Q: The target is CysO-cysteine peptidase from Mycobacterium tuberculosis: MLLRKGTVYVLVIRADLVNAMVAHARRDHPDEACGVLAGPEGSDRPERHIPMTNAERSPTFYRLDSGEQLKVWRAMEDADEVPVVIYHSHTATEAYPSRTDVKLATEPDAHYVLVSTRDPHRHELRSYRIVDGAVTEEPVNVVEQY

The starting minibinder is: GPPPPTSRQYRRILMVALALQVHRERKEKGVRDRSPYFDEVLRLMGKFEAVFRINPDVYRAMMALAERRAR

A model of the two together, with the target as the first chain:
Amino acid sequence: MLLRKGTVYVLVIRADLVNAMVAHARRDHPDEACGVLAGPEGSDRPERHIPMTNAERSPTFYRLDSGEQLKVWRAMEDADEVPVVIYHSHTATEAYPSRTDVKLATEPDAHYVLVSTRDPHRHELRSYRIVDGAVTEEPVNVVEQY
Amino acid sequence: GPPPPTSRQYRRILMVALALQVHRERKEKGVRDRSPYFDEVLRLMGKFEAVFRINPDVYRAMMALAERRAR
Repeated sequence: MLLRKGTVYVLVIRADLVNAMVAHARRDHPDEACGVLAGPEGSDRPERHIPMTNAERSPTFYRLDSGEQLKVWRAMEDADEVPVVIYHSHTATEAYPSRTDVKLATEPDAHYVLVSTRDPHRHELRSYRIVDGAVTEEPVNVVEQY
Repeated sequence: GPPPPTSRQYRRILMVALALQVHRERKEKGVRDRSPYFDEVLRLMGKFEAVFRINPDVYRAMMALAERRAR
């Protein structure tokens, strides 16, 4: 496990937010779902689920619409929030970021969560840090409250 | 050289880049009226002016991000 300066990689996340991401991914299946979990700057605790539109409407790609992304990021800035989690789903492959996902990752402090909906009977959810093109999987610690 | 952008500076650059991208997309579609997204670029640049004047690497990162988002 690679450690960032001054941090241990782990995602601590409420169960209701995990459920919200999984539900969104299942609802949009077989298209890839995407979105953000916002939280107070500095907390590293996701608080608010912001589902977003996959501009590709594709089972093999997702892309955020630039206008929607601007609106969401601006709203977070105005509320002193940051994108603590950036997530999307894979509908036919494992929960691991593609080369394209890594190239487009511009938030090194965010937790990149992947949800795979390939198994209709169980979700597969994993979290990663993506820093300078390097992908590191981190544990997901699901809690009821922070 | 100057320090790399902070995460907050980087997100502010991203918002400017997104506004530029939307403006360009409207222009490519033939929308010729003054774009509300061009007005948004001007507003964001004014709002974040101190960041751009203090750290020219922030401006350079903004342009690089805008170019990546356009491809």

A: All structures here are models, and every effect on binding is a computed estimate that no experiment has checked.

Q: What does Leu18Ile, in the binder's first helix, do?

A: It is predicted to impair binding severely. Leu18 rests against the target's Ser66, Gln69 and Leu70, and with isoleucine the binder cannot be placed reliably. Isoleucine is just as large but branches closer to the backbone, which may spoil the fit among these particular neighbors. The starting design remains the incumbent.

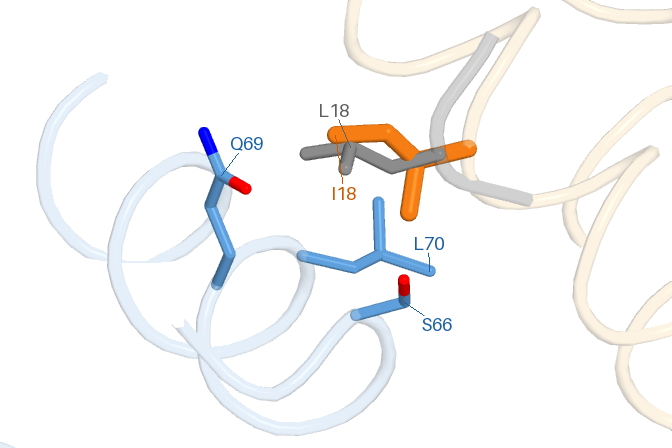
Leu18Ile is shown with the old side chain in gray, the new one in orange, and target Ser66, Gln69 and Leu70 in blue. Here and below, any dashes link polar atoms that lie close in one sampled model; some don't hold up in repeat predictions, and the text doesn't count them.

Q: And Tyr10Arg + Leu18Ile?

A: This variant also ranks far lower than the start. Tyr10, earlier in the same helix, originally lies against target Thr106. The new complex is too uncertain to assign contacts, but adding arginine here evidently does not compensate for Ile18.

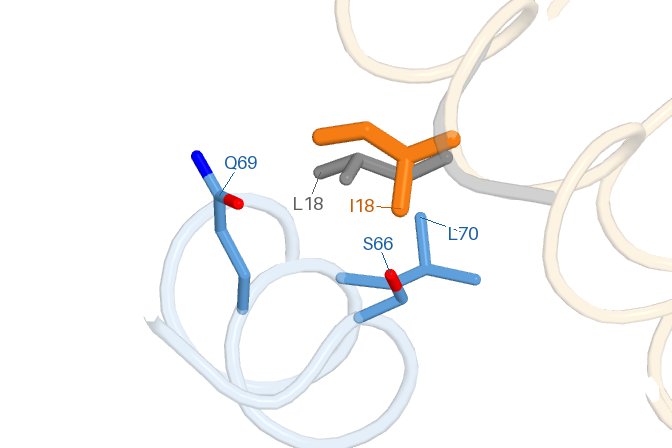
Leu18Ile in this variant appears beside target Ser66, Gln69 and Leu70.

Q: How does Met15Val + Leu18Asn + Glu40Gln + Lys47His fare?

A: It is far inferior by the score, with no dependable binding arrangement. In the incumbent, Met15 lies across the target's Leu70, Trp73, Arg74 and Glu77. On the binder's second helix, Glu40 forms a salt bridge with target Arg74, and Lys47 grazes target Asp78. Shortening residue 15, making residue 18 polar and neutralizing residue 40 could each hurt, but their effects cannot be separated.

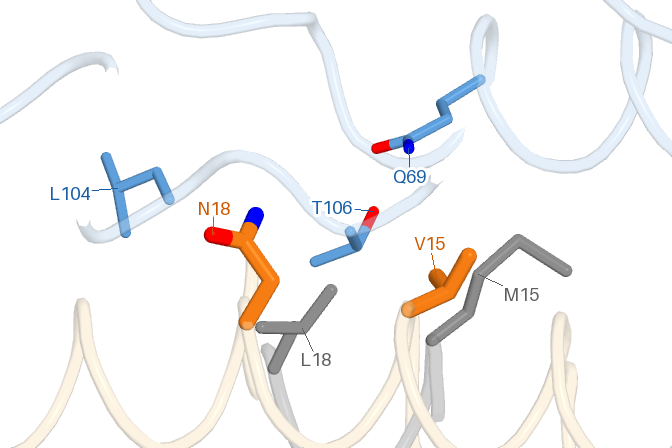
Met15Val + Leu18Asn is shown with the old binder laid onto the new pose, near target Gln69, Leu104 and Thr106.

Q: What about Tyr10Arg + Met15Ile + Leu18Ile + Arg26Ala, all in the first helix?

A: This set is predicted to boost binding greatly and becomes the incumbent. Residue 10 moves from target Thr106 to Pro108. Ile15 keeps target Trp73 and Glu77 while giving up Leu70 and Arg74, and Ile18 holds target Gln69 and Leu70. Residue 26 has no lasting contact in either form.

Elsewhere, binder Ala19 and Val22 now meet target Leu70, and binder Arg8 gains a salt bridge to target Asp80. The binder's Leu14, Gln21 and Tyr37 lose their close packing.

Since Tyr10Arg + Leu18Ile alone ranks far lower, the difference lies with Met15Ile, Arg26Ala or both. Position 15 is the likelier cause because it faces the target, where a compact isoleucine may let the helix settle differently around the target's Leu70.

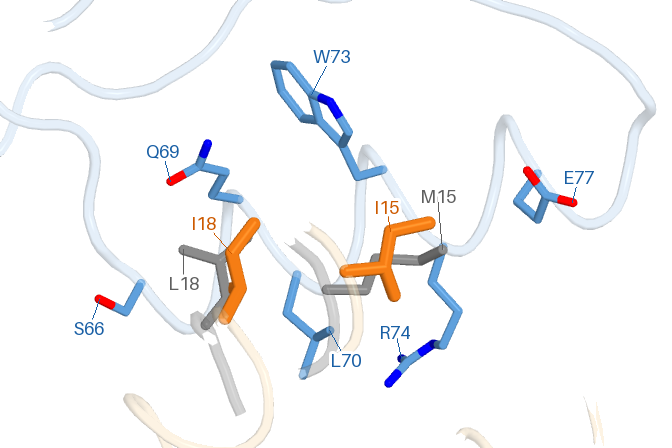
Met15Ile + Leu18Ile is drawn with target Ser66, Gln69, Leu70, Trp73, Arg74 and Glu77.

Q: On that background, what comes of Arg12Leu + Leu14Gln + Ile18Leu + His23Leu?

A: It is predicted to bind more weakly, so the incumbent stays. Leu12 still touches target Glu77 but cannot form arginine's salt bridge. Gln14, like the leucine it replaces, only skims the target, Leu18 keeps target Gln69 and Leu70, and residue 23 has no stable partner either way. Binder Gln21 regains target Ser66, but binder Arg8 and Arg11 lose their bridges to target Glu41, Asp80 and Glu107. Weaker pairing with this acidic patch plausibly explains the decline, though no single substitution can be blamed.

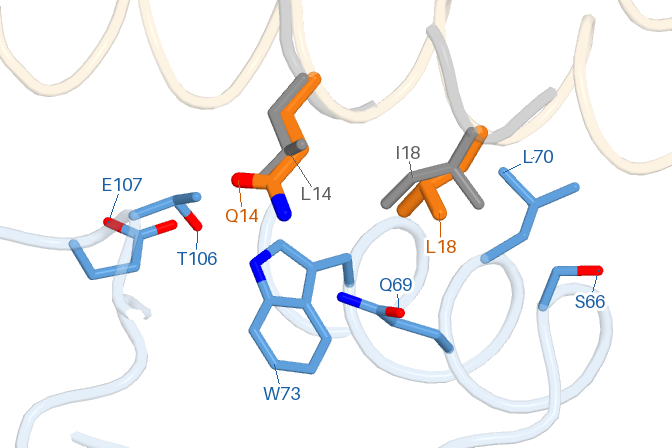
Ile18Leu + Leu14Gln appears with target Ser66, Gln69, Leu70, Trp73, Thr106 and Glu107.

Q: How does Leu14Thr + Ile18Leu compare?

A: It ranks about level with the incumbent and is not kept. Thr14 gives up leucine's faint contacts with target Trp73, Thr106 and Glu107. Leu18 reaches target Ser66 as well as Gln69 and Leu70, while binder Val22 slips off that Leu70. In this background, position 18 seems to accept either isomer, and position 14 appears to contribute little.

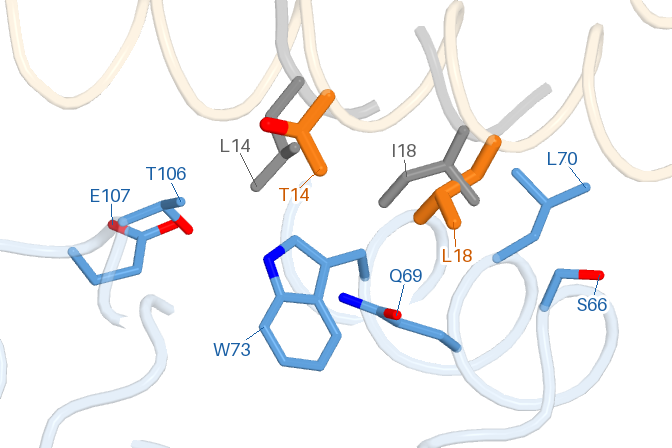
Ile18Leu + Leu14Thr is shown among target Ser66, Gln69, Leu70, Trp73, Thr106 and Glu107.

Q: What happens with Arg12Ala + Arg43Glu?

A: Predicted binding is essentially unchanged, and the incumbent stands. Arg43, on the second helix, puts a positive charge near target Arg74, and glutamate turns that repulsion into a salt bridge. Ala12, however, loses the bridge to target Glu77. Binder Arg11 switches from target Glu107 to Glu77, and binder Arg8 releases target Asp80, although the binder's Leu14 and Gln21 recover some packing. The gains and losses may cancel.

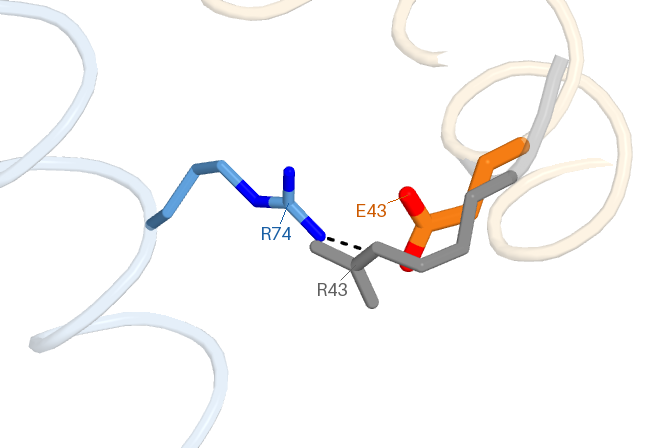
Arg43Glu is drawn opposite target Arg74.

Q: And Arg34Leu + Arg43Glu?

A: This pair is predicted to improve binding, and both substitutions are carried forward. Glu43 again pairs with target Arg74, this time with binder Arg12 intact, although binder Lys47 now brings its own positive charge near Arg74. Residue 34, also in the second helix, makes no sustained contact as arginine or leucine. The charge reversal is the more obvious explanation, but it is never tested alone.

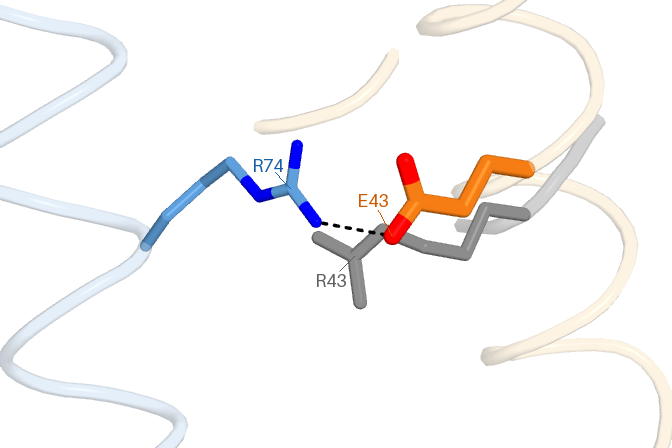
Arg43Glu in this variant is shown with target Arg74.

Q: What is the effect of Ile15Lys?

A: It is predicted to diminish binding sharply and is discarded. Ile15 nestles against target Trp73 and Glu77, whereas lysine leaves no trustworthy model of the complex. The nearby glutamate might seem to welcome a positive charge, but the site probably needs a nonpolar surface against the tryptophan ring, and partly burying a charge is costly.

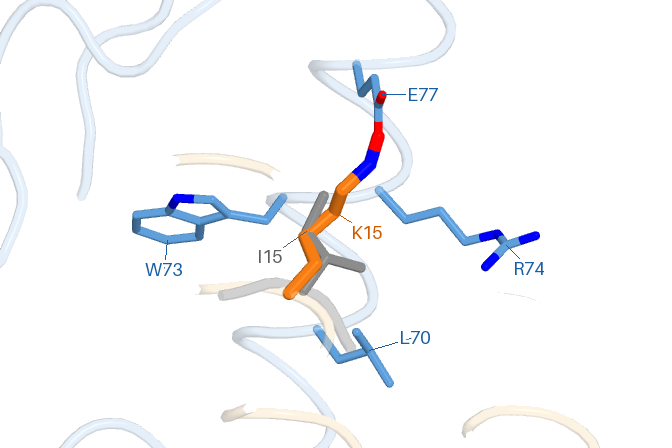
Ile15Lys appears beside target Leu70, Trp73, Arg74 and Glu77.

Q: What about Phe38Lys, in the second helix?

A: It is roughly equal by the score, so Phe38 stays. Neither side chain consistently reaches the target, which may be why such a large chemical change matters so little. Binder Arg11 loses its bridge to target Glu107, and binder Ile18 its contact with target Ser66, without an evident penalty.

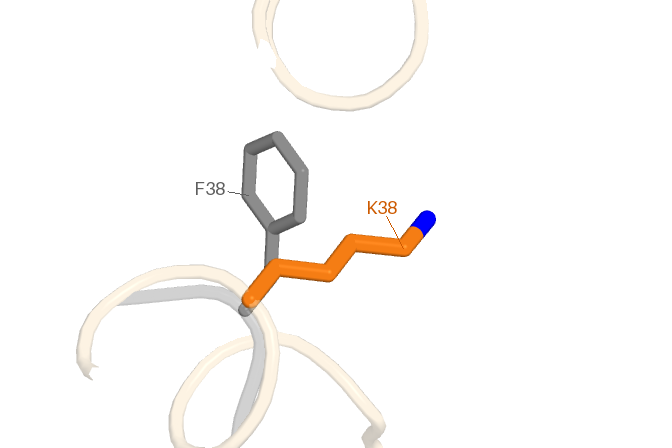
Phe38Lys is shown with no target residue close enough to draw.

Q: How does Arg8Ile + Leu14Met + Ile15Phe + Ile18Ser do?

A: It ranks far lower than the incumbent, and its placement on the target is unreliable. Arg8 bridges target Glu41, Glu77 and Asp80, which isoleucine cannot do. Phenylalanine may be too bulky for Ile15's place beside target Trp73, and serine lacks the nonpolar surface that Ile18 offers target Leu70. Binder Leu14 makes only glancing contact to begin with. Any of these changes could contribute.

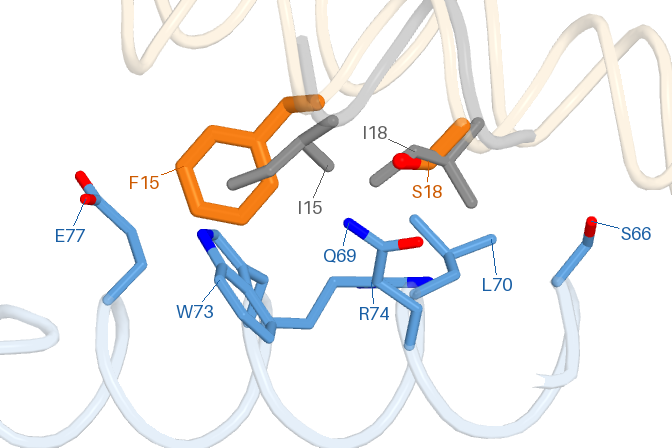
Ile15Phe + Ile18Ser is drawn with target Ser66, Gln69, Leu70, Trp73, Arg74 and Glu77.

Q: And Arg11Thr, in the first helix?

A: It is predicted to bind slightly more weakly, so arginine is retained. Arg11 stretches along target Val82 and Pro83 and forms a salt bridge with target Glu107. The shorter threonine manages only a hydrogen bond to that glutamate. Binder Ser7 trades its hydrogen bond to target Asp109 for simple packing, while new contacts from binder Arg8 and Arg10 to target Glu77 and Pro108, respectively, may soften the loss.

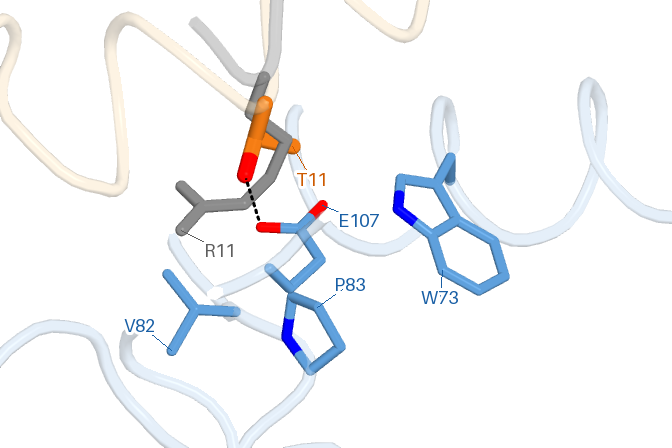
Arg11Thr appears with target Trp73, Val82, Pro83 and Glu107.

Q: What does Arg69Leu, in the binder's third helix, do?

A: It ranks higher and becomes the incumbent. Arginine only brushes the target's Gln69, and leucine has no persistent target contact. Binder Lys47 no longer sits near the like charge of target Arg74, which could help, while binder Ile18 loses target Ser66. The contacts do not clearly explain this gain.

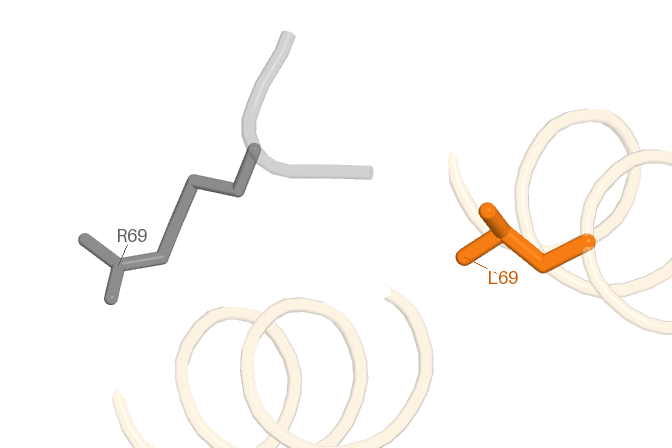
Arg69Leu is shown with the old binder laid onto the new pose and no target residue near enough to draw.

Q: How about Glu40Met?

A: Predicted binding stays about the same, and Glu40 is kept. Methionine gives up the salt bridge to target Arg74 and leans on target Leu70 instead. Binder Ile15 gains contact with that Arg74, and binder Arg8 packs against target Glu41. Nonpolar contact may make up for the lost charge pair, particularly with binder Glu43 still available to the target's arginine.

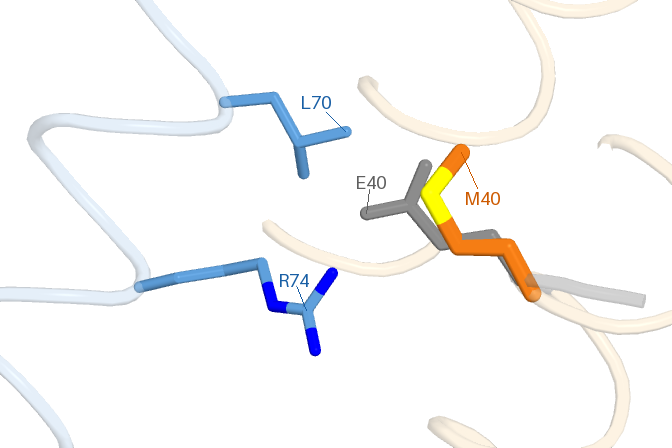
Glu40Met is drawn beside target Leu70 and Arg74.

Q: Which design ranks highest overall?

A: It carries Tyr10Arg + Met15Ile + Leu18Ile + Arg26Ala + Arg34Leu + Arg43Glu + Arg69Leu. It is predicted to bind far more tightly than the start, and its interface is modeled with confidence.

Its sequence is: GPPPPTSRQRRRILIVAIALQVHREAKEKGVRDLSPYFDEVLELMGKFEAVFRINPDVYRAMMALAERLAR

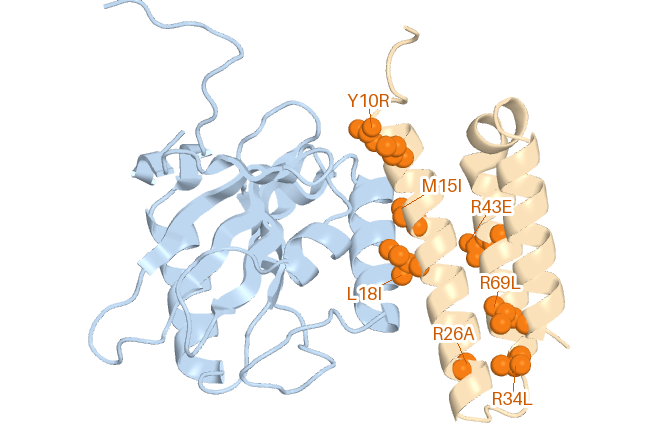
The whole final complex has the target in pale blue, the binder in pale orange, and side chains that differ from the start as orange spheres.

Q: What does this target want from a binder?

A: The predictions favor a compact nonpolar face on the first helix, with Ile15 against target Trp73 and Glu77, and binder Ile18, Ala19 and Val22 around target Leu70. Position 18 depends on its background, so it is best judged together with position 15.

They also favor complementary charges around that face. Binder Arg8, Arg11 and Arg12 serve the target's Glu41, Glu77, Asp80 and Glu107. Binder Glu40 and Glu43 pair with target Arg74, though methionine does about as well at 40, and binder Lys47 pairs with target Asp78. The binder's Leu44 and Phe48 add packing, while its Ser7 and Glu25 hydrogen-bond to target Asp109 and Ser66, respectively.

The clearest thing to avoid is lysine at 15, and threonine at 11 carries a small predicted cost. With less certainty, because the evidence comes from combined substitutions, the predictions also disfavor a bulky ring at 15, small polar residues at 18, removal of the arginines at 8 and 12, and a positive charge at 43 facing the target's Arg74.